# Reshaping a nanobody against a bacterial PD(D/E)XK endonuclease domain

The surface covered by this nanobody combined a helix, several strands and their neighbouring loops, with aliphatic and aromatic side chains lying among polar and charged ones. It belonged to a bacterial PD(D/E)XK endonuclease domain-containing protein.

Target sequence: MVNTKMKLNNRQIGAVGVARVAGALFRNGYSVLVPMEDFGHGYDIVAEKDGVFFRIQVKTTAKAEDRKLHYRFMTCGGRDKKSAYTKARIDYIICWAMDEDLFWLLKPSDCRGPTKKLYPKTGSSWRIVNDL

Starting nanobody: QVQLVESGGGLVQAGGSLRLSCAASGFTPGIYVMAWFRRAPGKEREFVAAIQSLLGLTYYTDSVKGRFTISRDHAKNTVSLQMNSLRPEDTAVYYCARDDSPSGSLGEEDFAYWGQGTRVTVSA

The two are predicted to dock like this:
Amino acid sequence: MVNTKMKLNNRQIGAVGVARVAGALFRNGYSVLVPMEDFGHGYDIVAEKDGVFFRIQVKTTAKAEDRKLHYRFMTCGGRDKKSAYTKARIDYIICWAMDEDLFWLLKPSDCRGPTKKLYPKTGSSWRIVNDL
Amino acid sequence: QVQLVESGGGLVQAGGSLRLSCAASGFTPGIYVMAWFRRAPGKEREFVAAIQSLLGLTYYTDSVKGRFTISRDHAKNTVSLQMNSLRPEDTAVYYCARDDSPSGSLGEEDFAYWGQGTRVTVSA
Repeated sequence: MVNTKMKLNNRQIGAVGVARVAGALFRNGYSVLVPMEDFGHGYDIVAEKDGVFFRIQVKTTAKAEDRKLHYRFMTCGGRDKKSAYTKARIDYIICWAMDEDLFWLLKPSDCRGPTKKLYPKTGSSWRIVNDL
Repeated sequence: QVQLVESGGGLVQAGGSLRLSCAASGFTPGIYVMAWFRRAPGKEREFVAAIQSLLGLTYYTDSVKGRFTISRDHAKNTVSLQMNSLRPEDTAVYYCARDDSPSGSLGEEDFAYWGQGTRVTVSA
């Protein structure tokens, strides 16, 4: 049954999100680098083009919260030293809603708490126009 | 040194099409958002559409969804706005804008660079 969705755990959902973002980066002419070491960097991938590097954290959620047509993402927000250290090591946060294939581009300074609510019907959500 | 130049404006009948272009020059490589804004007579400038360089993501204001398509040409460093099914309320001066340090906002104040504008008139 090809239309039956496989149940994914949170780690697998995150991996799908990183893959989705990497695919979009490739189509836009970026190289994608991943740390060989899996921890402590704050970012999931690095996009490179023409010698310029961008450290990217990818946050993924499977579907909208509470039928209110908003999405909640677990960002590295907060005011403690660990959160400040992590934010300093990230250039962009890309949030991806799996169910609608919607994206948000955030800077770490846009994240004030441990989660961020993002709305598909305000002026901040994005779609890929020329999906191949 | 940096410059944005719009072209492609003109007069068209309702239901017709126009393609606007914005040529960008002098910008350093990096992540950016390019957008179209418009100002109708007697009104404030409003957002129309945007495309970002990193993922090729697009966003449109509700009144143009399904009628307008923003795209970019990687090789020519241009952004285009294909405007189909034009209506008299689409009459405006259209401005190209660029944000070299993008976040999630698409307000007028988020864009540091602006073109001179190109006039679009849609007759009834």

All structures and binding outcomes here were predicted by computation, not measured. Numbering runs sequentially along each chain rather than by an antibody scheme.

At the start, the binder's CDR1 lay against target Phe54 and Tyr92, CDR2 stretched from the helix bearing Ala24 and Asn28 to the strand bearing Trp126, and CDR3 met Leu105, Lys107 and Trp126. Each trial made one or more replacements in the working design, the best one so far, and was judged against it.

## 1. Gly104Glu

Of the starting design and the Gly104Glu variant, the better predicted binder was the variant. Glycine at this CDR3 position had only grazed the target. Glutamate formed a salt bridge with target Lys116 and rested against Leu106, while its backbone hydrogen-bonded to Leu105, Asp110 and Ser124. These gains apparently outweighed the nearby negative charge of Asp110, and the replacement was kept.

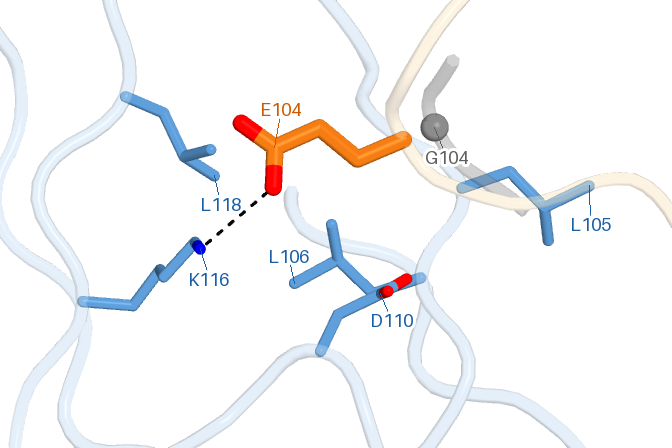
Gly104Glu, with the old residue in gray, the new in orange, and target Leu105, Leu106, Asp110 and Lys116 in blue. These views use one predicted model apiece and draw its polar contacts as dashes; the text counts only contacts that most of the models share.

## 2. Thr58Val

Introducing Thr58Val raised predicted affinity. This CDR2 residue retained its backbone pairing with target Arg127 and its contact with Val129, but gave up a side-chain hydrogen bond to the Arg127 backbone. Exchanging a hydroxyl for a methyl may have suited the nonpolar Val129. Binder Glu104 also settled against target Asp110. Valine was carried forward.

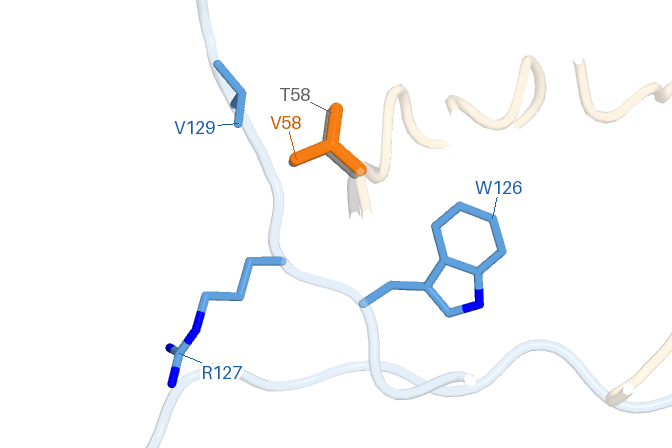
Thr58Val beside target Trp126, Arg127 and Val129.

## 3. Ile31Val+Tyr59His

For Ile31Val+Tyr59His, the binding prediction improved relative to the working design. In CDR1, valine touched target Phe54 and Tyr92 as isoleucine had. In CDR2, histidine kept tyrosine's contacts with target Ser124 and Trp126, added Ser125, and hydrogen-bonded to the backbone of Ser125 instead of Gly123. The smaller ring may have fitted this loop better, but neither replacement was tested alone. Both were kept.

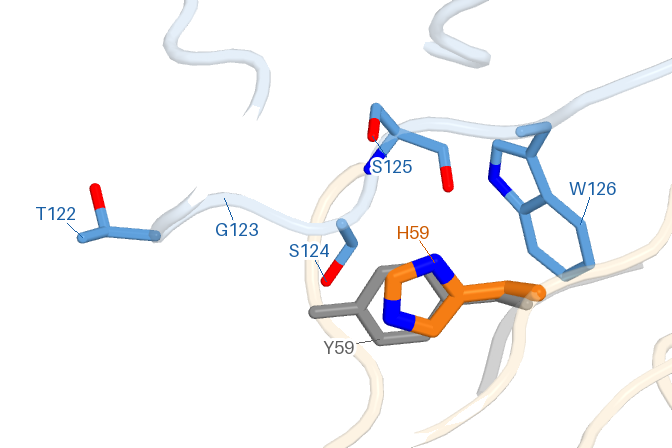
Tyr59His with target residues Thr122 through Trp126.

## 4. Pro102Ala

Between the working design and the Pro102Ala variant, the prediction favored the working design. Alanine preserved this CDR3 residue's contact with target Leu105 and added Tyr92. However, hydrogen bonds from binder Ser101 to target Lys107 and from binder Glu104 to target Asp110 disappeared, suggesting that proline's rigid ring had helped position its neighbours. Proline stayed.

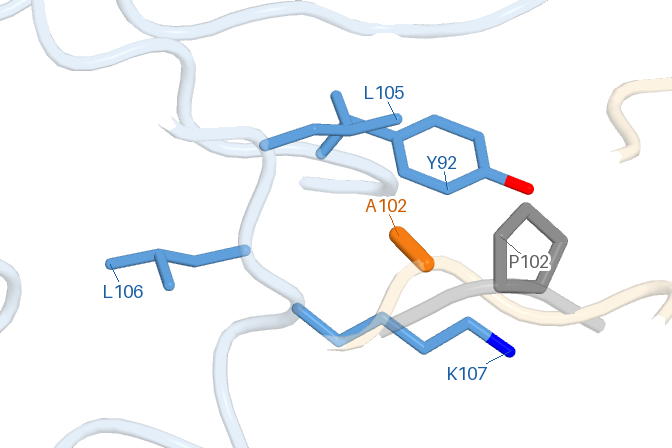
Pro102Ala near target Tyr92, Leu105 and Lys107.

## 5. Val31Lys+Leu55Pro

Introducing Val31Lys+Leu55Pro sharply lowered predicted affinity. Binder Val31 had touched target Phe54 and Tyr92, while CDR2's Leu55 had nestled against Ala24, Leu25 and Ile94, its backbone bonded to Asn28. The variant could not be placed reliably on the target. Lysine brought charge to a nonpolar contact, and proline removed a backbone NH along with leucine's reach, so either could have been responsible. Both were discarded.

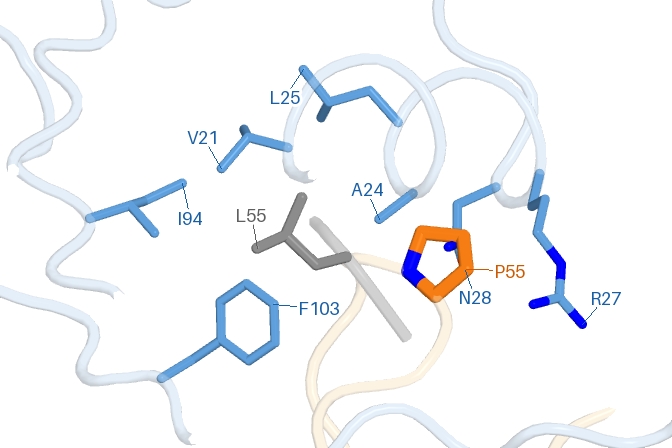
Leu55Pro, overlaid on the earlier design's pose, near target Ala24, Leu25, Asn28 and Ile94.

## 6. Ser101Gly

With Ser101Gly, modelled binding weakened. Serine in CDR3 had hydrogen-bonded to target Lys107 through both backbone and side chain, whereas glycine made no lasting contact. The missing hydroxyl and added flexibility probably cost more than new contacts elsewhere, including binder Pro102 against Lys107, could repay. Serine was retained.

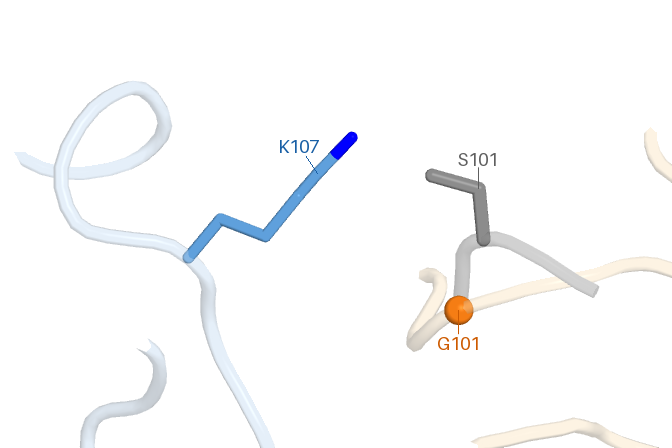
Ser101Gly beside target Lys107.

## 7. Glu104Asp

Of the working design and the Glu104Asp variant, the former was expected to bind better. Aspartate maintained the salt bridge to target Lys116 but lost the backbone hydrogen bond to Asp110, while remaining near its like charge. Reaching the lysine with a shorter side chain may have displaced the loop. Glutamate remained.

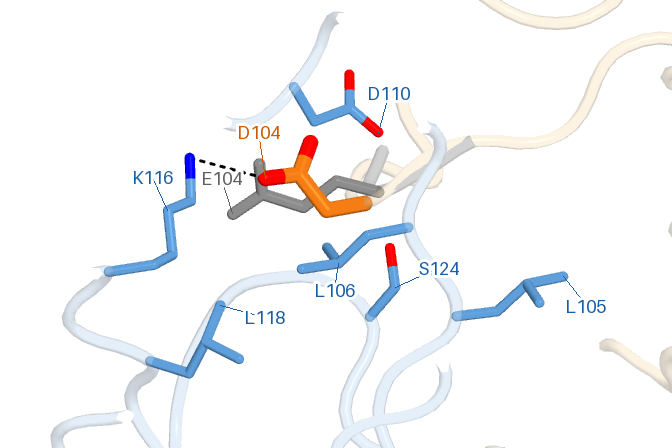
Glu104Asp among target Leu106, Asp110, Lys116 and Ser124.

## 8. Leu57Ala

Introducing Leu57Ala greatly raised predicted affinity. This CDR2 residue lost contact with target Phe103 but still met Trp126, Arg127 and Ile128. Elsewhere, binder Pro29 reached target Asp50, and binder Gly30 and Ser53 gained hydrogen bonds to target Tyr30. Some contacts lapsed, including the bond from binder Gly56 to target Asn28. Removing bulk plausibly let CDR1 and CDR2 settle into a better overall fit. Alanine joined the working design.

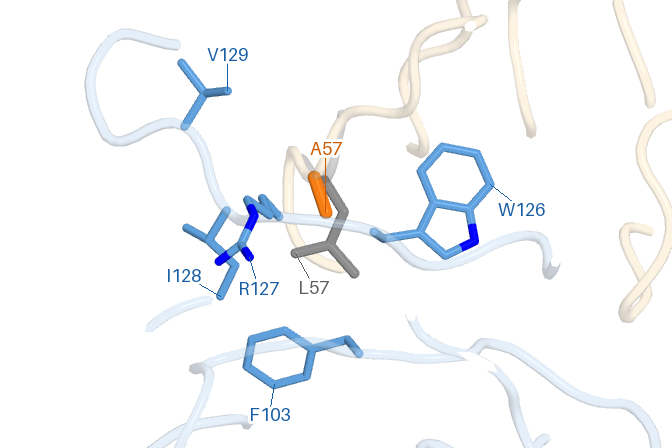
Leu57Ala with target Phe103, Trp126, Arg127 and Ile128.

## 9. Val58Arg

For Val58Arg, the binding prediction was essentially unchanged. Arginine preserved the backbone pairing with target Arg127 and the Val129 contact, and added a salt bridge to Asp131. The cost of desolvating and ordering a long, charged side chain may have cancelled that gain. Valine stayed.

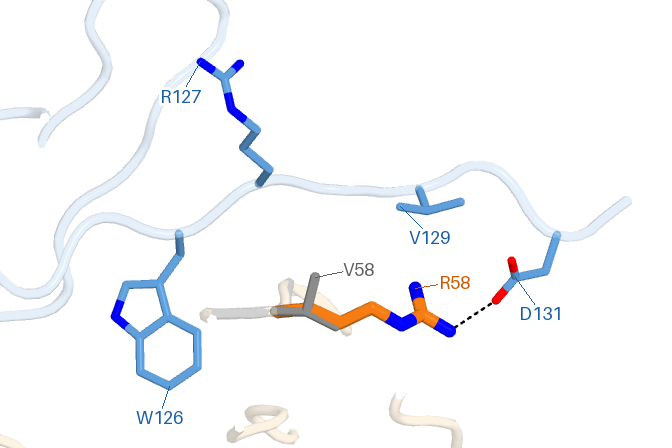
Val58Arg near target Arg127, Val129 and Asp131.

## 10. Ile51Val

Neither the working design nor the Ile51Val variant emerged as the better predicted binder. Both side chains at this CDR2 position merely brushed target Trp126, so the missing carbon probably had little to do at the interface. The replacement was not adopted.

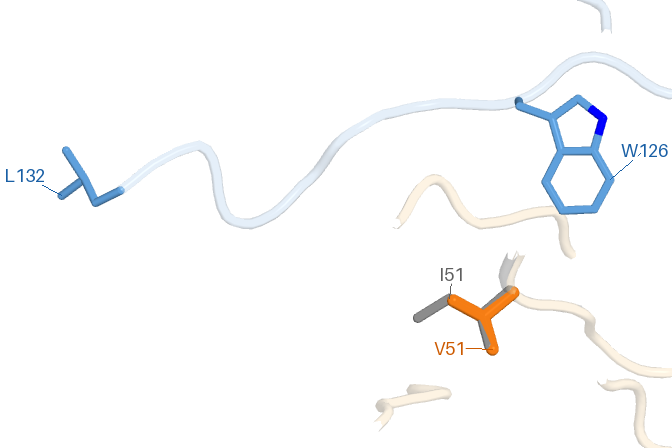
Ile51Val with target Trp126 and Leu132.

## 11. Leu55Tyr

Introducing Leu55Tyr greatly lowered computed affinity. Like leucine, tyrosine touched target Ala24, Ile94, Phe103 and Ile128 and bonded to Asn28 through its backbone, so the local contacts did not explain the drop. Farther away, binder Gly30 lost its bond to target Tyr30, and binder Glu104 its bond and packing with Asp110. The larger, more polar ring may have shifted the whole nanobody. Leucine was retained.

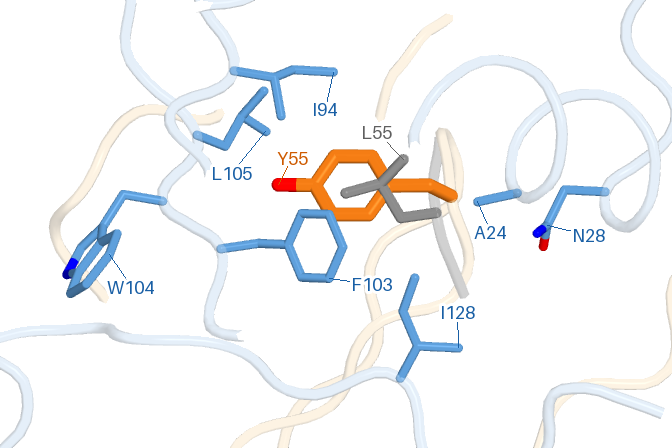
Leu55Tyr among target Ala24, Asn28, Ile94, Phe103 and Ile128.

## 12. Ile51Met

With Ile51Met, modelled binding stayed about level with the working design. The flexible methionine approached target Val129 and Asp131 as well as Trp126, but only glancingly, which was apparently too little to matter. Isoleucine remained.

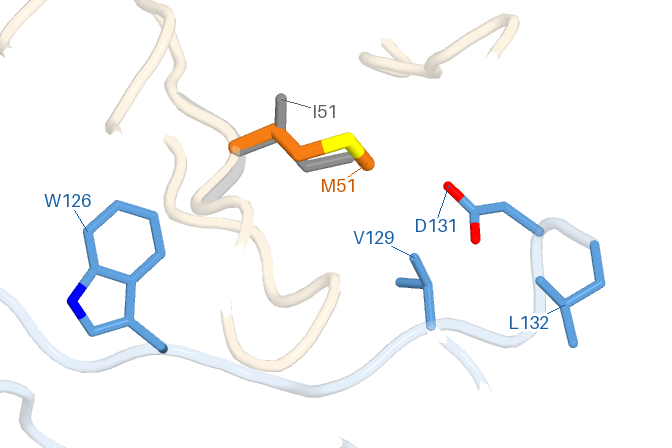
Ile51Met near target Trp126, Val129 and Asp131.

## 13. Leu106Phe

Between the working design and the Leu106Phe variant, the prediction favored neither. In the binder's CDR3, both residues lay against target Ser124 and Trp126, while binder His59 lost its Ser124 contact in the variant. The aromatic ring found no new partner, suggesting that leucine already supplied enough nonpolar surface. Leucine stayed.

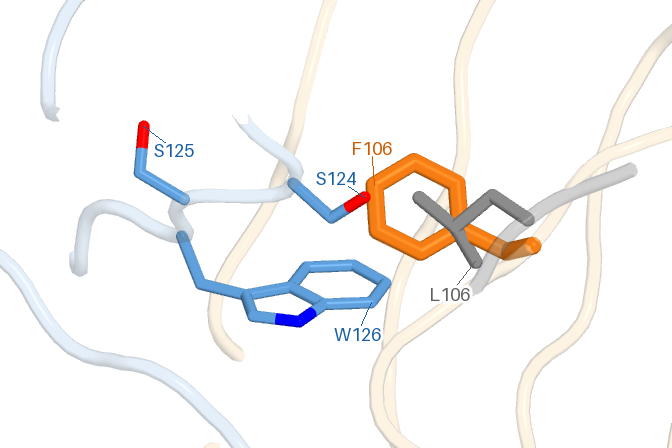
Leu106Phe beside target Ser124, Ser125 and Trp126.

## 14. Leu55Ser

Introducing Leu55Ser steeply reduced predicted affinity. Leucine had occupied the hydrophobic patch formed by target Ala24, Ile94, Phe103 and Ile128; with serine, no dependable binding arrangement emerged. A small, polar side chain presumably could not cover that patch. The replacement was rejected.

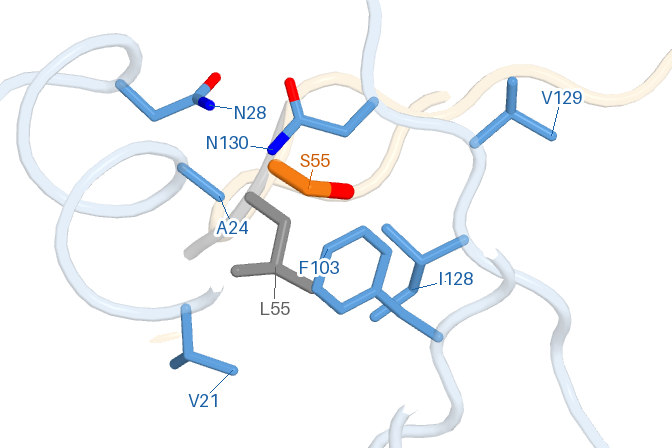
Leu55Ser with target Ala24, Asn28, Phe103 and Ile128.

## 15. Leu54Ile

For Leu54Ile, expected binding was about the same as before. In CDR2, isoleucine kept the contacts with target Leu25 and Ile56 and traded Tyr30 for Leu105, seemingly an even exchange between similarly hydrophobic isomers. The working design kept leucine.

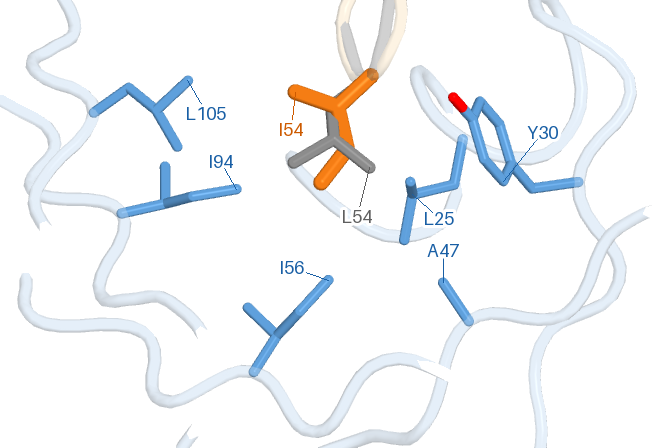
Leu54Ile among target Leu25, Tyr30, Ile56 and Leu105.

## The resulting design and what the target favored

The best design carried Ile31Val+Leu57Ala+Thr58Val+Tyr59His+Gly104Glu. It had a confidently modelled interface and was predicted to bind far better than the starting nanobody.

Final sequence: QVQLVESGGGLVQAGGSLRLSCAASGFTPGVYVMAWFRRAPGKEREFVAAIQSLLGAVHYTDSVKGRFTISRDHAKNTVSLQMNSLRPEDTAVYYCARDDSPSESLGEEDFAYWGQGTRVTVSA

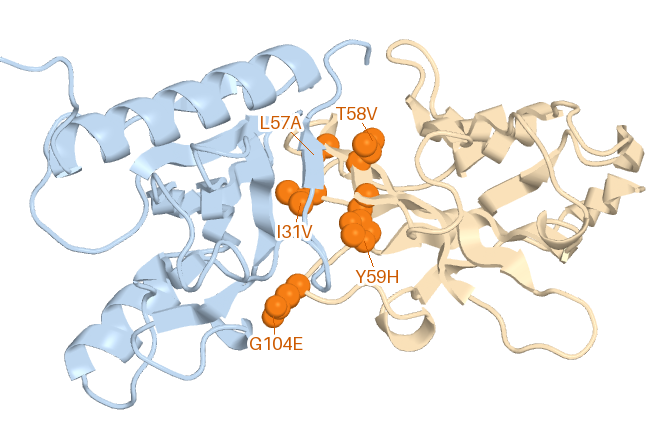
The whole final complex, with the target pale blue, the binder pale orange, and side chains that differ from the start as orange spheres.

In the binder's CDR2, the predictions favored carefully sized nonpolar side chains: leucine at 55 on the hydrophobic patch, leucine or isoleucine at 54, and a small alanine at 57. Position 58 paired with target Arg127 through its backbone and accepted valine or arginine, while position 51 was indifferent to the nonpolar replacements tried. Binder Val31 and His59 were favored as a pair, their separate contributions unknown.

In CDR3, the predictions favored serine at 101 to bond with target Lys107, proline at 102, glutamate at 104 to reach target Lys116, and leucine or phenylalanine at 106 against target Trp126. They argued against a bulky aromatic or small polar residue at binder position 55, the combination of Lys31 and Pro55, leucine's bulk at 57, a shorter residue at 104, and more flexible replacements at 101 or 102.